# A Nanobody on the Helices and Loops of a DUF7673 Domain

A phenylalanine projected from a helix in the modelled binding site, with an arginine beside it and a stretch of loop nearby. The surface belonged to our target, a DUF7673 domain-containing protein from Marinobacter, and the binder was a nanobody. Every structure and effect described here was computed rather than measured.

Target sequence: MAARLAAQRMFIETELPVIRQRGQAALFRLLPVALSDTGQSSVVARFLLGLYNGKRFPMDMTELRRLDRALLVDCLAVLEMDHQPEMEIHLYVENGGTLFEELADRFQ

Starting nanobody: DVQLVESGGGLVQAGGSLRVSCAASGRTYPIQALGWFRQAPGKEREFVAAITTVFKNTYYADSVKGRFTISRDSAKNTVYLQMNSLKPEDTAVYYCAAIGLKPDVDFSDEGEYDYWGQGTQVTVSS

The two are predicted to dock like this:
């Protein structure tokens, strides 16, 4: 039995729940920004749409340079959560499919 | 905006049961939780129960634990409060409320709730 298996159990039991809690909180901070009309709203929207459907919404990662640091940190937290997701990104919010398709309509 | 409409209030004898409902309608805005508050005459509004929309976690005020059950029918976009073993001190206007997108919510804090219904009267006679 390798130390790698013990480390994996520790990660799942202790770190992953925190990653998921922080990611959901970050998602709940990012969604209002994406729905608003500020200069950073389009970058946040394209980031979230990229997680929703990467084939329809490929993301130019250099756009993240335009975000204030707090928004960037939130994007990274969502991305870390989405690395081992419990569900698709839009399903963390009730009516999320409708919400994300509204974002898509704004940024097509 | 979300519109919340309560129904099912009425007069019931102490020890009896009653179910109140809250229908949510209007534009689709992200709602993370729905809850019930109540206000008796001359008293401040107080938390009763809440349920989260995605994971269905429930929260109850101590005064109603074991007697009241909150539940939700996502298909009908309706939240219910089943009230059993009713007491005269449960007499109040019951308000439905909802929380939109925000992190780190205290579900028992009325200041967290963004949308409110008009209320439904529940009267428990002795």
């Amino acid at each position: 039995m390798a130390a790698r298996l013990a480390a994996q159990r520790m990660f799942i039991e202790t770190e992953l729940p925190v990653i998921r809690q922080r990611g959901q909180a970050a998602l709940f901070r990012l969604l209002p920004v994406a729905l608003s009309d500020t200069g950073q709203s389009s970058v946040v929207a394209r980031f979230l749409l990229g997680l929703y459907n990467g084939k329809r919404f490929p993301m130019d990662m250099t756009e993240l340079r335009r975000l204030d640091r707090a928004l960037l940190v939130d994007c990274l937290a969502v991305l870390e959560m989405d690395h081992q997701p419990e569900m698709e990104i839009h399903l963390y919010v009730e009516n999320g499919g409708t919400l994300f398709e509204e974002l898509a309509d704004r940024f097509q | 905006d979300v519109q919340l409409v309560e129904s099912g209030g009425g007069l019931v004898q102490a020890g009896g049961s009653l179910r109140v409902s809250c229908a949510a309608s209007g534009r689709t805005y992200p709602i993370q939780a729905l809850g019930w508050f109540r206000q008796a005459p001359g008293k401040e509004r107080e938390f009763v129960a809440a349920i989260t929309t995605v994971f269905k976690n429930t929260y109850y005020a101590d005064s109603v634990k074991g007697r009241f059950t909150i539940s939700r029918d996502s298909a009908k976009n309706t939240v219910y409060l089943q009230m059993n073993s009713l007491k005269p001190e449960d007499t109040a206007v019951y308000y439905c409320a909802a929380i939109g997108l925000k992190p780190d919510v205290d579900f028992s804090d009325e200041g967290e709730y963004d949308y409110w219904g008009q209320g439904t009267q529940v009267t428990v006679s002795s």

That phenylalanine was Phe28, with numbering running sequentially along each chain rather than by an antibody scheme. The nanobody approached with its three binding loops, CDR1, CDR2 and CDR3. Each mutant was compared with the reference, the best design up to that point.

## The helix around Phe28 and the neighboring loops

We began in CDR3 with L101R and P103A. The binder's Leu101 had rested against target Phe28, Leu31 and Pro32, and its Pro103 against Ala25 and Arg29. The calculation strongly disfavored this mutant. No reliable pose emerged, plausibly because arginine brought a charge into a nonpolar patch, though the alanine may have contributed.

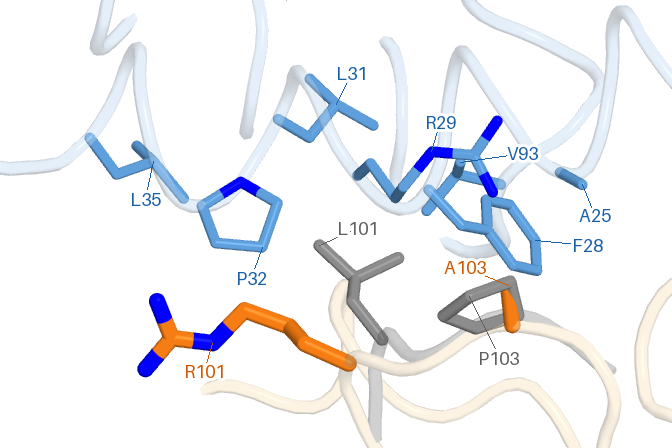
L101R and P103A, overlaid on the earlier design's pose near Phe28, Leu31 and Arg29, with old side chains gray, new ones orange and target residues blue. Each close-up shows one of several predicted models, with close polar atoms joined by dashes; the description keeps to bonds found in a majority of the models.

Next came T28S in CDR1 and T53L in CDR2. The binder's Thr28 had grazed target Asn95, while Thr53 lay against Glu94. The pair was predicted to be neutral and was not kept. Ser28 made no consistent contact and Leu53 still met Glu94, so the larger side chain had found no new partner.

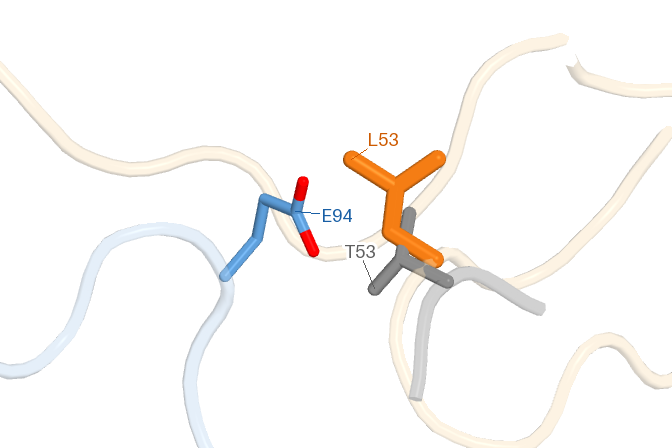
T53L beside target Glu94.

F55W and L101I changed the CDR2 phenylalanine that touched target Met87 and the CDR3 leucine on Phe28, Leu31 and Pro32. This mutant came out ahead in the prediction and became the reference. Trp55 reached Gln24 and Tyr92 as well as Met87, while Ile101 traded Pro32 for Val93. The broader indole ring probably covered more surface, although the mutations were not tested separately.

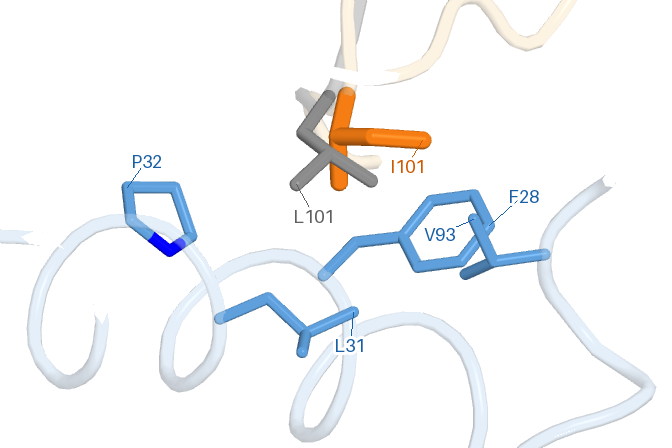
L101I among target Phe28, Leu31, Pro32 and Val93.

P30L replaced a CDR1 proline lying on target Val93 and Leu99, and D106I replaced a CDR3 aspartate with no stable contact. Together they were predicted to boost binding, and both were carried forward. Leu30 only brushed Leu35, and Ile106 had no regular partner. However, the binder's Tyr29 now settled against Asn95, Thr98 and Leu99, suggesting that removing the proline let CDR1 rearrange.

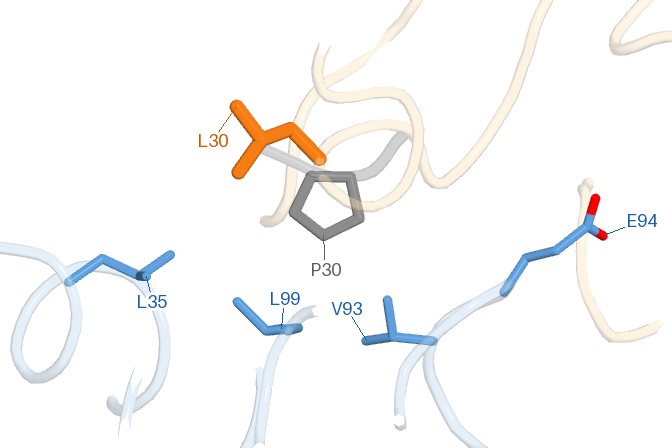
P30L near target Leu35, Val93 and Leu99.

We then saw T53V, at the threonine against target Glu94, paired with D104N, at a CDR3 aspartate that skimmed Gln21, Ala25 and Arg29. The prediction put this mutant far behind. Val53 stayed on Glu94, Asn104 grazed only Arg29, and the binder's Ile101 lost Val93. Removing a negative charge near Arg29 may have mattered, but these small shifts did not explain so large a drop.

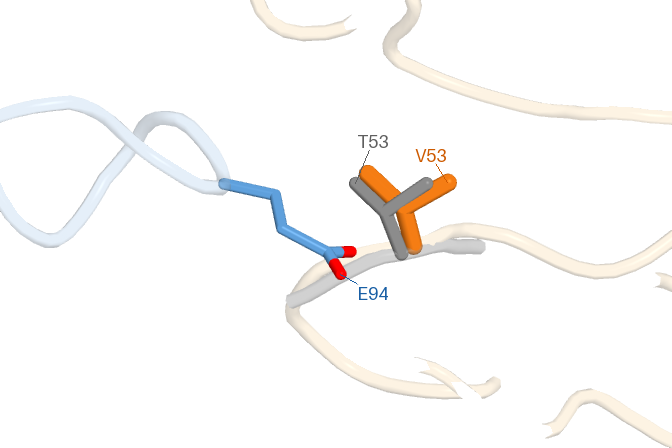
T53V next to target Glu94.

I101L restored the original leucine, and P103S accompanied it. In the reference, Ile101 had been touching target Phe28, Leu31, Pro32 and Val93, and Pro103 had been touching Ala25, Phe28 and Arg29. The calculation favored the pair, making it the new reference. Leu101 kept those partners except Val93, Ser103 lay on Ala25 and hydrogen-bonded to Arg29, and Trp55 gained Glu86. A small polar residue seemed to suit the arginine, though the leucine could share the credit.

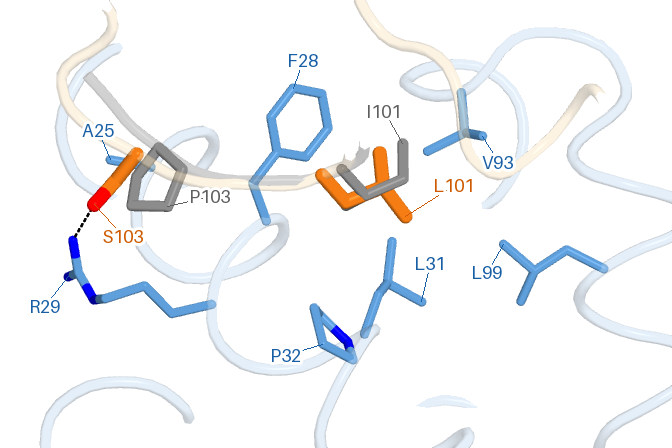
I101L and P103S along target Ala25, Phe28, Arg29, Leu31 and Pro32.

## Arg29, Glu94 and the surface around Leu99

T53D and S103P altered the threonine on target Glu94 and the serine bonded to Arg29. They were predicted to diminish binding. Pro103 still touched Ala25 and Arg29 but made no hydrogen bond, while Asp53 placed one acid against another. Either the missing bond or charge repulsion could have been responsible.

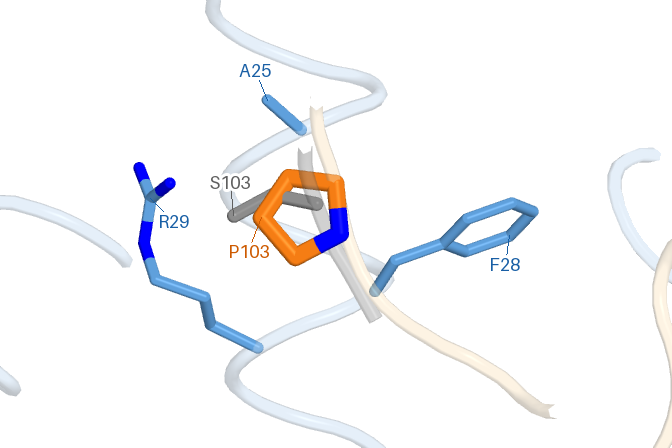
S103P beside target Ala25, Phe28 and Arg29.

R27E reversed the charge of a CDR1 arginine that formed a salt bridge with target Glu102, while S103Y enlarged the serine on Ala25 and Arg29. The combination was predicted to be highly deleterious. The model could not place the nanobody with confidence. Glutamate would be expected to repel Glu102, and tyrosine may have crowded the helix.

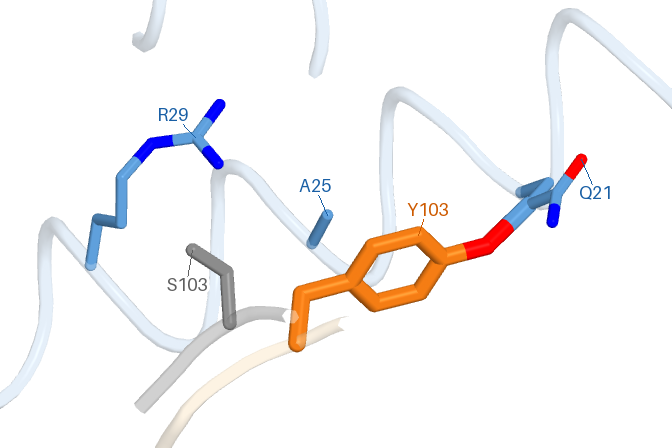
S103Y near target Gln21, Ala25 and Arg29.

The following mutant carried Y29V and T53M. The binder's Tyr29 had covered target Asn95, Thr98 and Leu99 and by now also hydrogen-bonded to Glu102, while Thr53 adjoined Glu94. It came out far behind in the prediction, with no dependable pose. Valine offered neither tyrosine's reach nor its hydroxyl, a likely cost, though methionine's share was unknown.

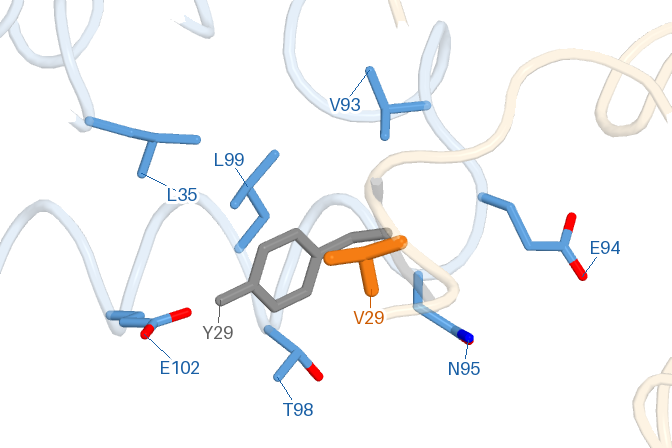
Y29V facing target Asn95, Thr98, Leu99 and Glu102.

Y29M and S103D exchanged the residues that hydrogen-bonded to target Glu102 and Arg29, respectively. Predicted binding diminished sharply. Met29 preserved the packing on Asn95, Thr98 and Leu99 but not the bond to Glu102, and Asp103 formed a salt bridge with Arg29. An attractive charge pair was therefore not enough, perhaps because the tyrosine mattered more, or because aspartate was costly to strip of water.

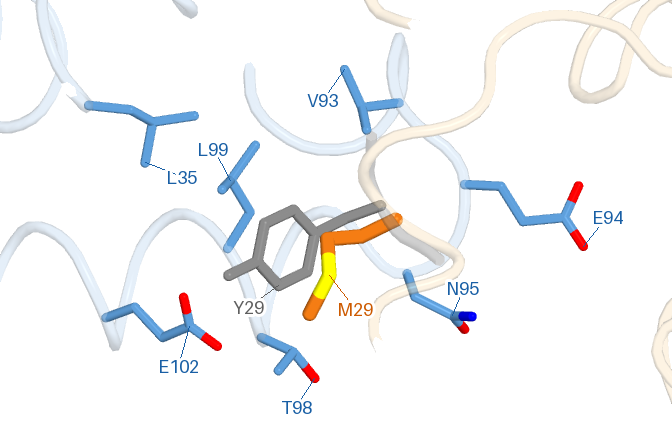
Y29M against target Asn95, Thr98 and Leu99, with Glu102 nearby.

T53V returned, now with D104L. The threonine had been against target Glu94, and the aspartate had made only glancing contact with Arg29. The calculation heavily disfavored this mutant, and its placement was uncertain. Like the earlier T53V mutant, it removed both a hydroxyl near Glu94 and a charge near Arg29. Since leucine had been tolerated at position 53 in an earlier reference, suspicion leaned toward the loss of Asp104.

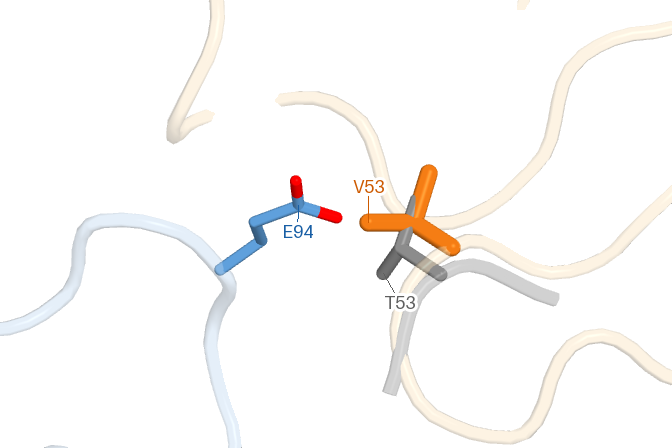
T53V and the adjacent target Glu94.

T28S was then combined with S103W. In this reference the binder's Thr28 hydrogen-bonded to target Asn95, and Ser103 to Arg29. The pair was predicted to be strongly deleterious. Ser28 kept its bond, whereas Trp103 left Arg29, bonded to Gln21 and lay across Gln24, Ala25 and Phe28. The binder's Leu101 lost Phe28, and Trp55 lost Glu86. The bulky ring had apparently gained its contacts at the expense of existing ones.

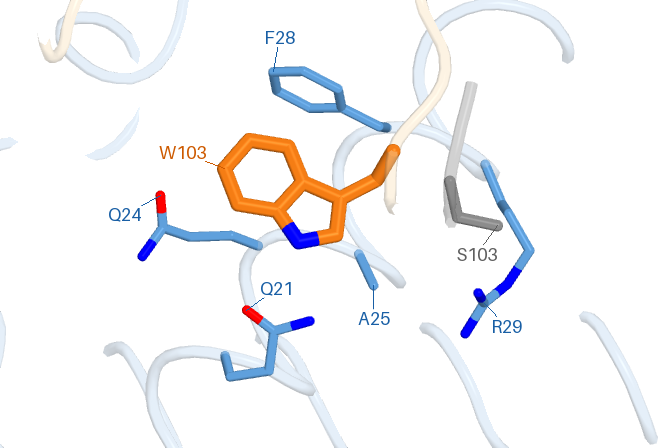
S103W among target Gln21, Gln24, Ala25, Phe28 and Arg29.

## The CDR1 and CDR2 contacts

Y29M and L30F changed adjacent CDR1 residues: the tyrosine spanning target Asn95, Thr98, Leu99 and Glu102, and the leucine just reaching Leu35. This mutant fell far behind in the prediction. Phe30 nestled against Leu35 and Leu99, but Met29 lacked the Thr98 and Glu102 contacts, and the binder's Thr28 lost its bond to Asn95. Extra nonpolar packing seemingly could not replace those polar interactions.

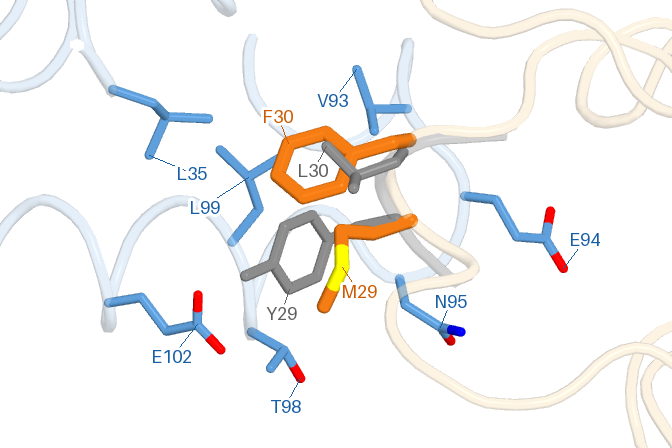
Y29M and L30F near target Leu35, Asn95, Leu99 and Glu102.

Y29A trimmed that same tyrosine to a methyl group, and L101K put lysine where leucine had met target Phe28, Leu31 and Pro32. The mutant was predicted to diminish binding greatly. It yielded no trustworthy pose, perhaps because it emptied one contact surface while putting a charge into another.

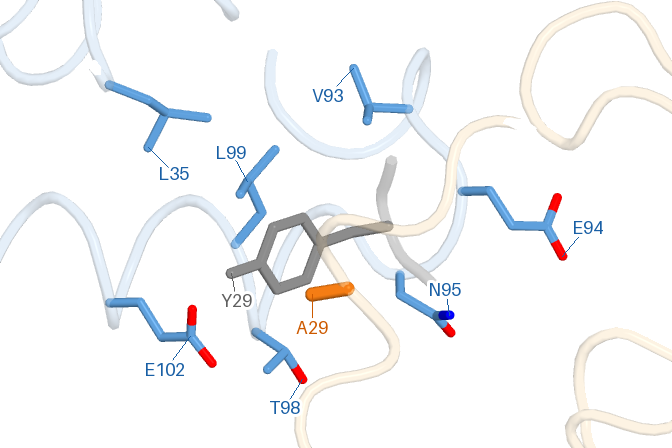
Y29A opposite target Asn95, Thr98, Leu99 and Glu102.

With Y29K and S103P, the residues bonded to target Glu102 and Arg29 were again replaced together. The calculation disfavored them by a wide margin and gave no convincing pose. Lysine might in principle have paired with Glu102, but it lacked a flat ring to lay over Leu99, and proline had no hydroxyl to offer Arg29.

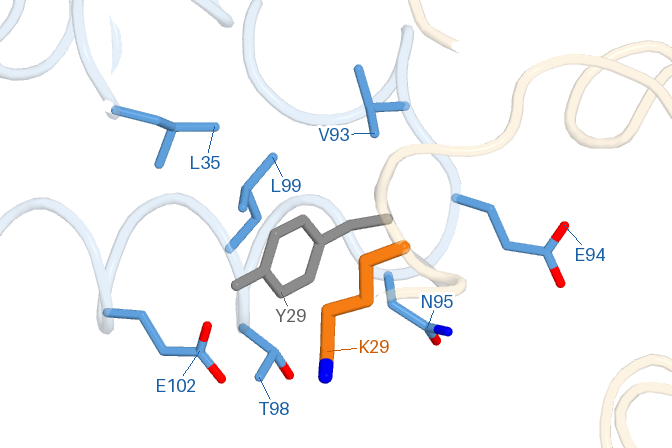
Y29K near target Asn95, Thr98, Leu99 and Glu102.

R27Y and T28R moved the arginine one place along CDR1. Arg27 had been paired with target Glu102, and Thr28 bonded to Asn95. The predicted effect was severely deleterious. Neither new residue held a lasting contact with the target, suggesting that the positive charge needed a precise position.

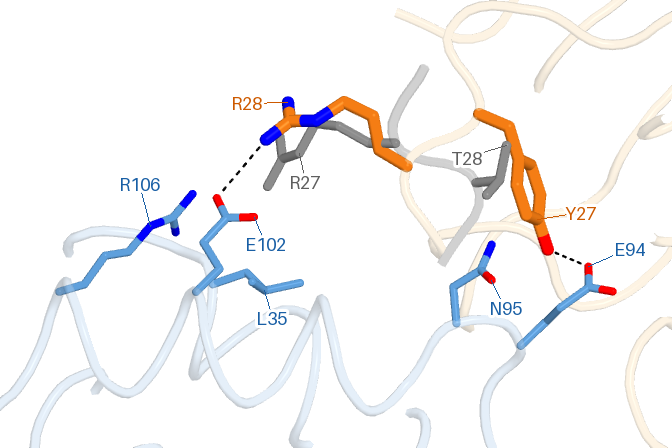
R27Y and T28R near target Asn95, Glu102 and Arg106.

L30A shortened the leucine that brushed target Leu35, while V54F enlarged a CDR2 valine seated against Tyr92 and Val93. This mutant came out far behind in the prediction, without a well-defined pose. Phenylalanine may have been too large for the valine's place, or Leu30 may have supported the shape of CDR1.

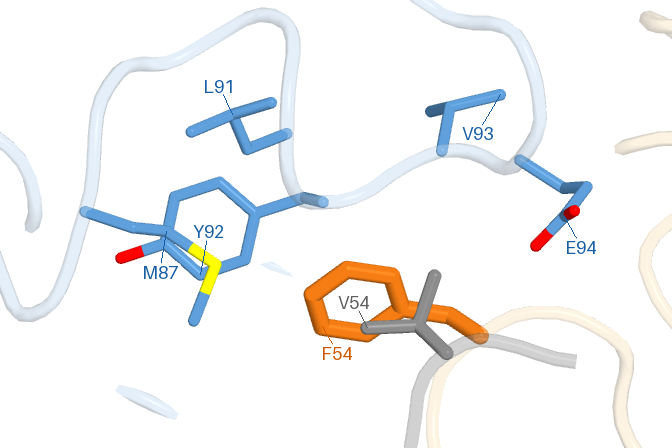
V54F beside target Met87, Tyr92 and Val93.

## The whole interface

The best design was the reference established by I101L and P103S. It differed from the start by P30L, F55W, P103S and D106I, came out far ahead of it in the prediction, and had a confidently modelled interface.

Final nanobody: DVQLVESGGGLVQAGGSLRVSCAASGRTYLIQALGWFRQAPGKEREFVAAITTVWKNTYYADSVKGRFTISRDSAKNTVYLQMNSLKPEDTAVYYCAAIGLKSDVIFSDEGEYDYWGQGTQVTVSS

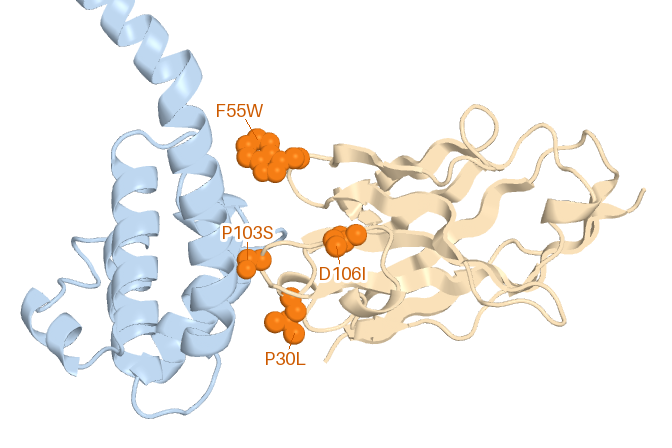
The final complex, with the target pale blue, the binder pale orange and side chains that differ from the start as orange spheres.

So what did this target want? With every mutation tested in a pair, the answer remained an inference. Along the Phe28 helix, the predictions favored an aliphatic side chain at binder position 101, supported by Gln32 against Phe28, and a small hydroxyl-bearing serine at 103 for Arg29. In CDR1 they favored Arg27 and Tyr29 for target Glu102, with the tyrosine ring over Leu99 and a hydroxyl at 28 for Asn95.

At the target's loops, the favored arrangement put a compact valine at binder position 54 against Tyr92 and Val93, and a broad tryptophan at 55 across Met87 and Tyr92, bonded to Gln24. The binder's Thr53 and framework Arg72 and Ser74 surrounded target Glu94. The predictions disfavored mutants with a positive charge at 101, a large ring at 54 or 103, an acid at 53, or a replacement for Arg27, Tyr29 or Asp104.